Researcher: The target is a DUF488 domain-containing protein from Thermodesulfobacteriota: MSIENSFFSSKAPKERKVCIAKWHRNWSGPRAERFAPSDPNAVDWKAAYRKELESRFPTPSSLRLYLQEIEKRTPDPILCCFELNPEECHRRVLAAFIKENINLDVPEWNGRRHDGQFSLLP

The starting design is an 87-residue minibinder: MSVKEWIERFEARVEELMREIGPGVEPMSDYVLHSLRKGLRQNGLASPENLRLVEGFYDYLIANGYVMISLRDLLRNMRRFFRERLQ

Predicted structure:
Amino acid sequence: MSIENSFFSSKAPKERKVCIAKWHRNWSGPRAERFAPSDPNAVDWKAAYRKELESRFPTPSSLRLYLQEIEKRTPDPILCCFELNPEECHRRVLAAFIKENINLDVPEWNGRRHDGQFSLLP
Amino acid sequence: MSVKEWIERFEARVEELMREIGPGVEPMSDYVLHSLRKGLRQNGLASPENLRLVEGFYDYLIANGYVMISLRDLLRNMRRFFRERLQ
Repeated sequence: MSIENSFFSSKAPKERKVCIAKWHRNWSGPRAERFAPSDPNAVDWKAAYRKELESRFPTPSSLRLYLQEIEKRTPDPILCCFELNPEECHRRVLAAFIKENINLDVPEWNGRRHDGQFSLLP
Repeated sequence: MSVKEWIERFEARVEELMREIGPGVEPMSDYVLHSLRKGLRQNGLASPENLRLVEGFYDYLIANGYVMISLRDLLRNMRRFFRERLQ
């Protein structure tokens, strides 16, 4: 099983992209709604999102089953949110949660010259 | 530094990215707004008035059909929108 992270507008294969954002009204592809944060704009959003994940997936088996459901629909899924910079995105918190609970690496999708992130900030 | 000066730096960063990764790369307009808000905060410019200004730019982008916007179109629309509102 291979799972990666990216952002919606990356050059990653469209057919592998799975939405993990709460509000993307124009997304017609697969969604992993249980990975979407309830309140992405909370002041302590990283800690709040981590607690949500722990509540939604109380055992490693519950997390593994959900990932298997996602993979059935979308082989080798790329979990996507809006932020180009993963450090500003809940997908980094999710990647850490998956690694800690089932020892599965969820790297950022690696395009050749888009290997890293870019920032709009000067 | 003024909000005008900071917006000009943001525009210059967009120009730099156009050269580095291509003018056709299309960030989400939500990410543009996120970046504008973050930059205002980091520079001590996040007054309610300045936040409304950048949220207005986001509304302008959505009104013109830009759920995603190329870096080229972003720069053009920033110059159009902010020139009228900042002197």

How does it sit?

Modeller: Mostly against the target's C-terminal tail. Binder helix 1 lies along target residues F118 to P122, while Y31, S35 and K38 on helix 2 meet target L120 or L121. Binder Y31 also reaches target E83 and L84. All structures and binding outcomes here are computed, not measured.

Researcher: What does R13K/H34Y/R37H do?

Modeller: It brings a predicted gain and becomes the incumbent. Binder H34 only grazes target E83, whereas Y34 hydrogen-bonds to it and rests against target W23, P40 and F82. Binder H37 adds contact with W23 and a hydrogen bond to target N41, while K13 gives up a bond to the tail's backbone. The broader helix 2 contact may explain the gain, but no substitution is isolated.

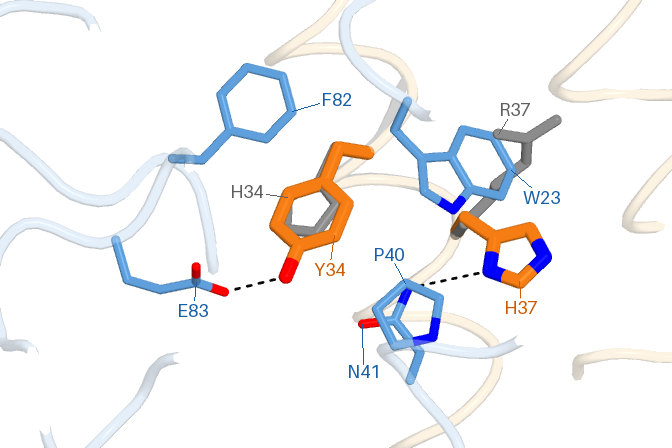
H34Y and R37H near target W23, P40, N41, F82 and E83, with old side chains gray, new ones orange and target residues blue. Throughout, dashed lines are the polar contacts of just the one model drawn; the description keeps to bonds found in a majority of the models.

Researcher: And R41H/Y58F?

Modeller: A predicted loss, with no reliable placement of the binder. In the incumbent, R41 forms a salt bridge with target D39, and Y58 hydrogen-bonds to target N26. Histidine is shorter and mostly neutral, and phenylalanine lacks the hydroxyl, so either could be responsible.

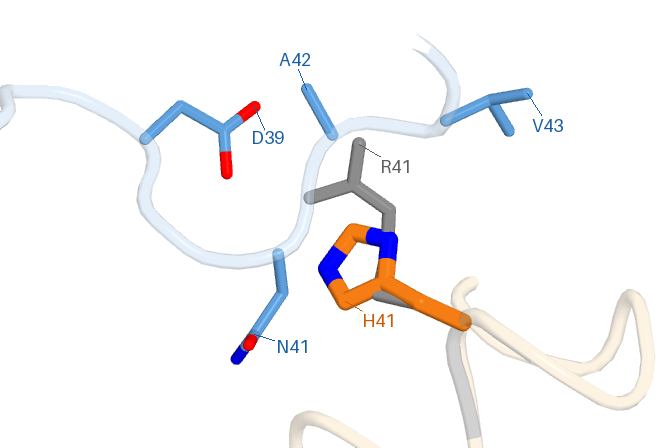
R41H beside target D39 and N41.

Researcher: How about I62Q, on helix 3?

Modeller: That is a predicted gain, and it is carried forward. Isoleucine merely brushes target N26, while glutamine hydrogen-bonds to it. Pairing the amides apparently outweighs the contacts lost with target P40 and N41.

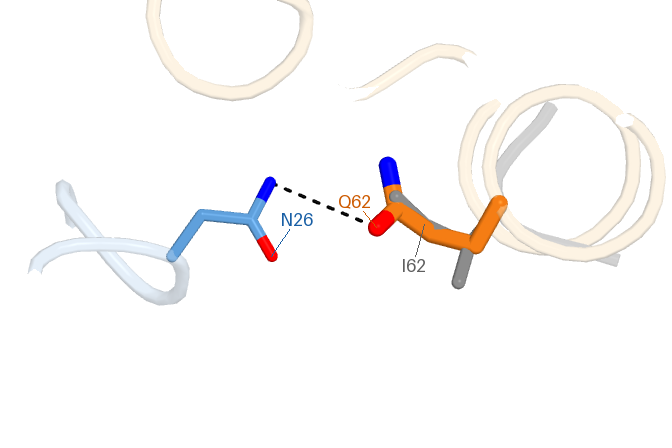
I62Q beside target N26.

Researcher: What comes of L17Q/V67E?

Modeller: Predicted binding hardly changes, so the incumbent stays. Binder L17 lies against target F118 and L120, whereas Q17 only skims the tail. In the binder's loop, E67 keeps valine's contact with target N26.

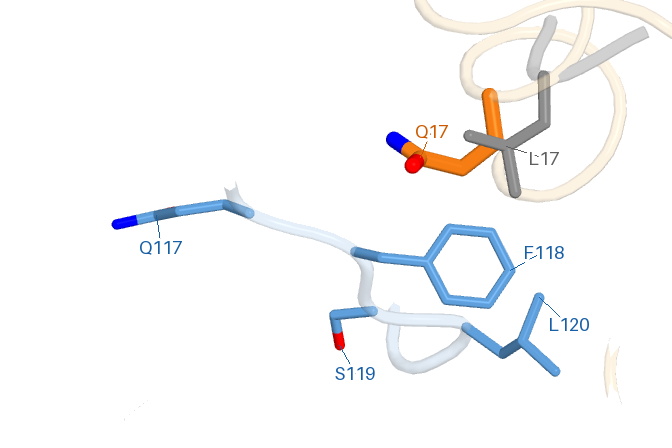
L17Q near target Q117, F118, S119 and L120.

Researcher: And Y31E/L33F, on helix 2?

Modeller: The predicted loss is large, and the mutant has no dependable pose. Binder Y31 normally rests on target F82 and L120, and L33 on target W23 and R25. A charge among hydrophobic neighbours could be costly, as could the bulkier ring at 33.

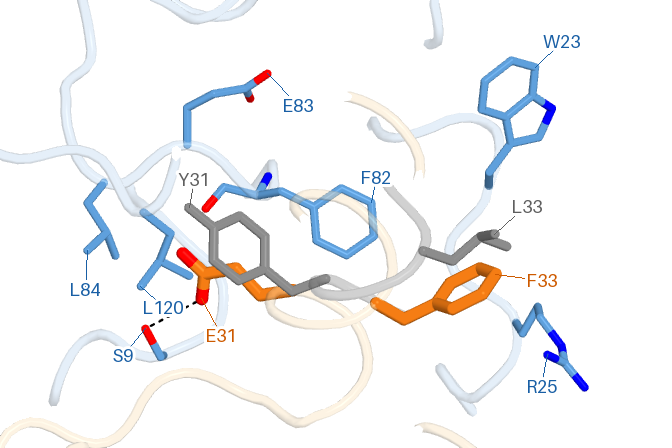
Y31E and L33F near target W23, R25, F82 and L120.

Researcher: What about L17Y/Y31M?

Modeller: The prediction is about level, and neither is kept. Binder M31 retains contact with target F82 and L120, suggesting that a flexible hydrophobic chain can stand in for the ring. Binder Y17 adds a hydrogen bond to the backbone of target S119, but other tail contacts disappear.

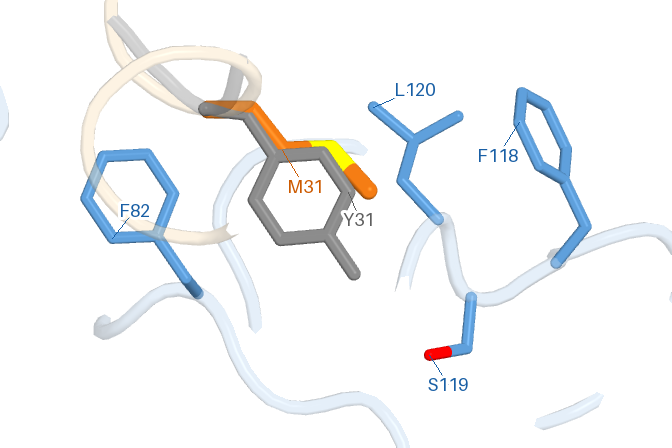
Y31M near target F82 and L120.

Researcher: How does H37R/V67A fare?

Modeller: It suffers a large predicted loss. Binder R37 still touches target W23, as histidine does, while the smaller A67 scarcely reaches target N26. These modest differences don't explain so big a drop.

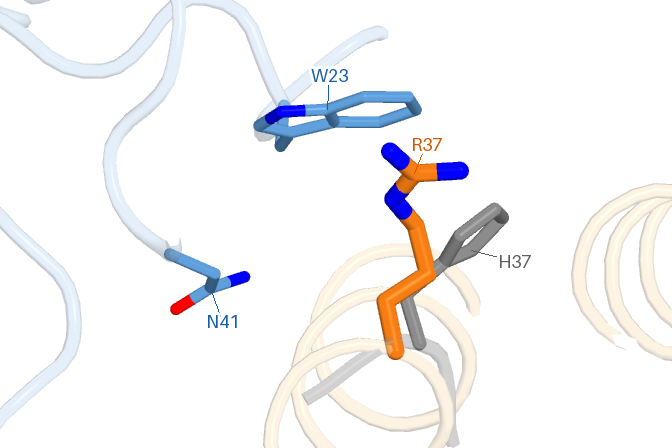
H37R beside target W23 and N41.

Researcher: And Y31I/K38F?

Modeller: A large predicted loss too, leaving the binder's position uncertain. The incumbent's K38 touches target N41 and L121 and forms a salt bridge with target E83, which phenylalanine cannot do. Branched I31 might also fit target F82 and L120 less well than tyrosine.

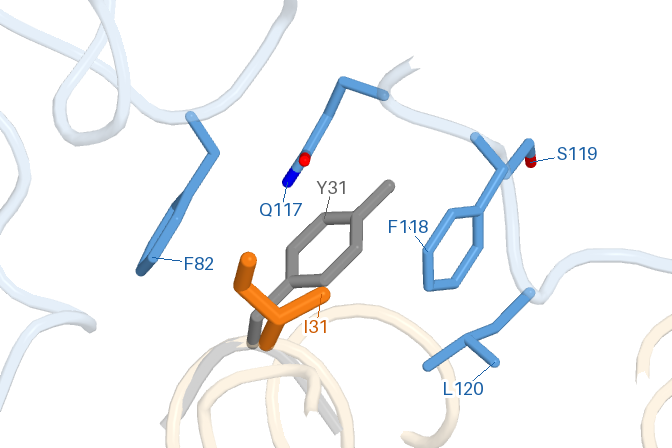
Y31I near target F82 and L120.

Researcher: What happens with K13E/Y60L?

Modeller: A predicted gain makes this mutant the incumbent. Binder K13 touches target L121 and P122, but E13 has no lasting contact, nor does either residue at 60. Binder R41 regains target N41 while more tail contacts go. The contacts leave the gain largely unexplained.

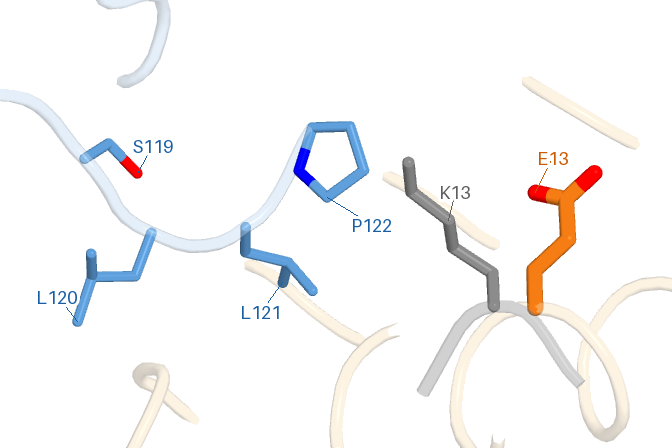
K13E near target L121 and P122.

Researcher: What does K38L do alone?

Modeller: It causes a large predicted loss. Leucine keeps lysine's contact with target N41 and even adds target L121. The missing positive charge is a plausible cause, although this incumbent does not show the salt bridge to target E83.

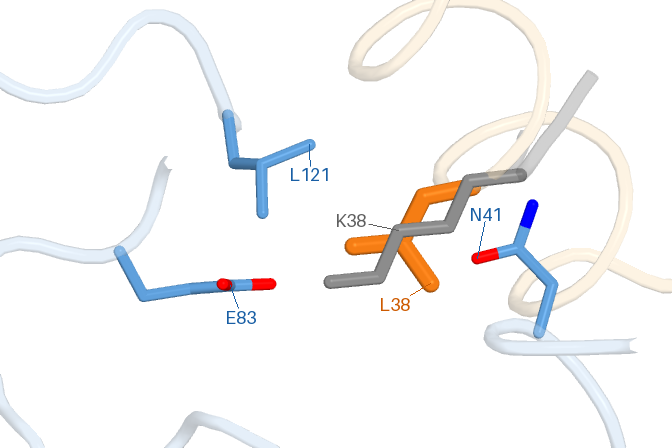
K38L among target N41, E83 and L121.

Researcher: And Y31R/R41Q?

Modeller: The pair gives a predicted loss. Binder R31 still touches target F82, and Q41 still touches target N41, but the salt bridge to target D39 is gone. Either that or the new charge beside F82 could account for it.

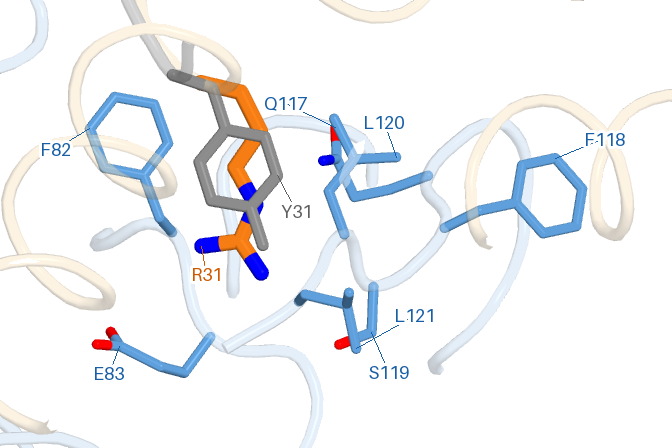
Y31R near target F82, E83 and L120.

Researcher: How about M28W/H37N?

Modeller: Both are carried forward with a predicted gain. In the binder's loop, W28 keeps target H24 and trades target F8 and F82 for N26. Binder N37 stays against target W23 and adds a hydrogen bond to target N41, while binder Y58 bonds to N26. The added polar contacts may help, but the credit cannot be divided.

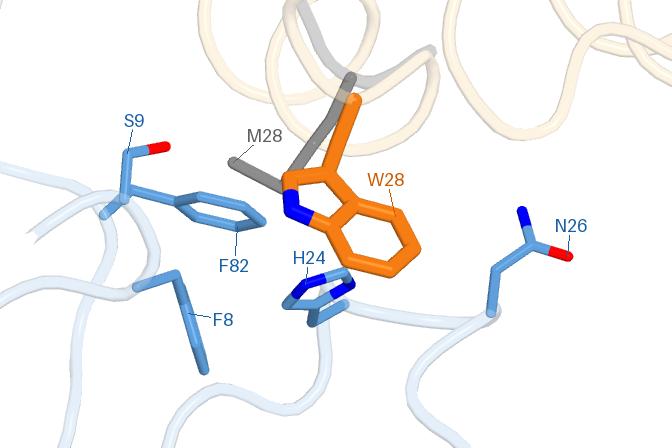
M28W among target F8, H24, N26 and F82.

Researcher: What comes of K38A?

Modeller: A large predicted loss, with no trustworthy pose. In this incumbent, K38 touches target N41 and pairs with target E83. Alanine has neither the reach nor the charge, which probably explains it.

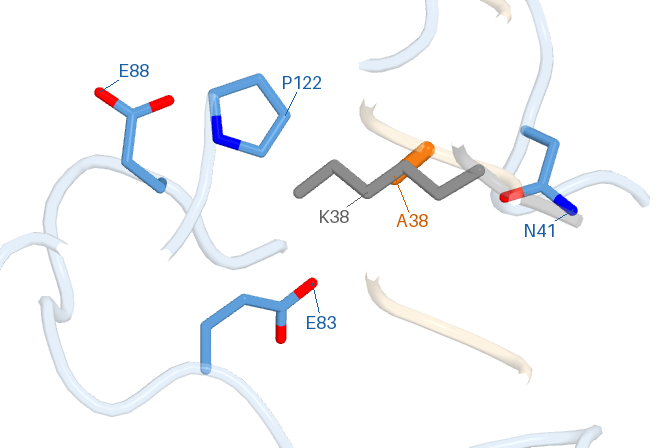
K38A near target N41, E83 and E88.

Researcher: And Q62M?

Modeller: There is essentially no predicted change, so Q62 stays. Methionine gives up the hydrogen bond and only grazes target N26. That bond therefore seems dispensable here, and may not be the whole reason glutamine outdoes isoleucine.

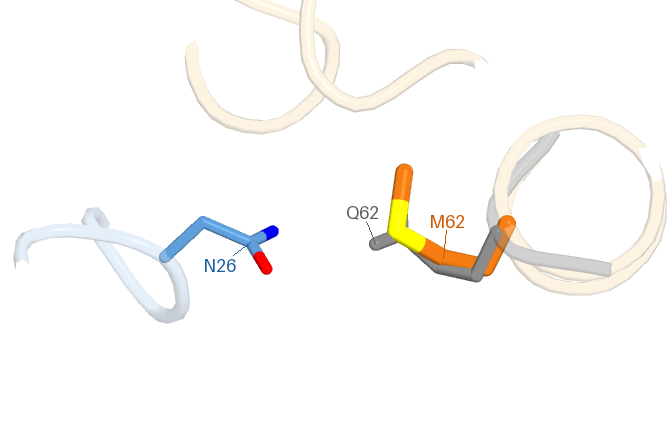
Q62M beside target N26.

Researcher: What about I21L/K38R/V67Y?

Modeller: This mutant shows a large predicted loss and cannot be placed reliably. The incumbent's I21 meets target F118, its K38 target N41 and E83, and its V67 target N26. Arginine keeps the charge, so lysine's shape may matter, but either other substitution could be responsible.

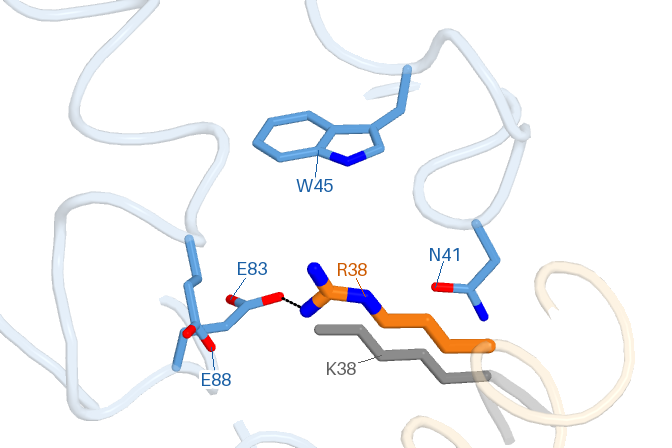
K38R near target N41, W45, E83 and E88.

Researcher: And P27V/N37R?

Modeller: The result is a large predicted loss. Binder P27 touches target F118, whereas V27 touches target L120. Binder R37 keeps target W23 but loses the hydrogen bond to target N41. Both mutants that restore arginine here fare badly, which suggests a poor fit, though each carries another substitution.

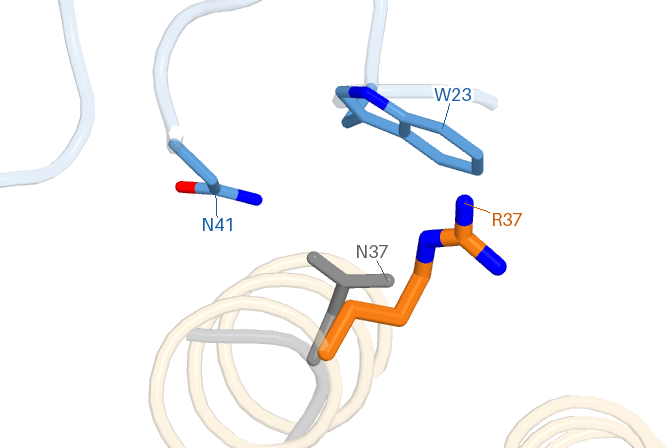
N37R beside target W23 and N41.

Researcher: Which design is best overall?

Modeller: The one carrying R13E/M28W/H34Y/R37N/Y60L/I62Q, a large predicted gain over the start, with a confidently modelled interface: MSVKEWIERFEAEVEELMREIGPGVEPWSDYVLYSLNKGLRQNGLASPENLRLVEGFYDLLQANGYVMISLRDLLRNMRRFFRERLQ

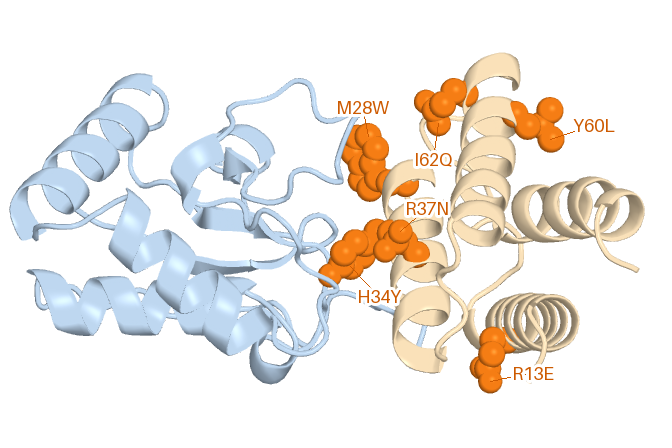
The whole final complex, with the target pale blue, the binder pale orange and side chains that differ from the start as orange spheres.

Researcher: What does this target want from a binder?

Modeller: The predictions favor an interface centred on binder helix 2. The clearest requirement is lysine at 38, near target E83, since leucine or alanine alone is very costly. Combined substitutions point to tyrosine at 34 against target W23, F82 and E83, a compact polar residue at 37 for target N41, arginine at 41 for target D39, and tyrosine or methionine at 31 against target F82 and L120.

Around that core, binder W28, D30, L33, E55, Y58, Q62 and V67 meet the target's W23 to N26 loop through packing, hydrogen bonds and a salt bridge. Hydrophobic binder residues cover target F118, though position 17 looks tolerant and contact with target P122 seems dispensable.

The predictions argue against replacing binder K38 and, less certainly, against arginine at 37, a charge or isoleucine at 31, and removing the positive charge at 41.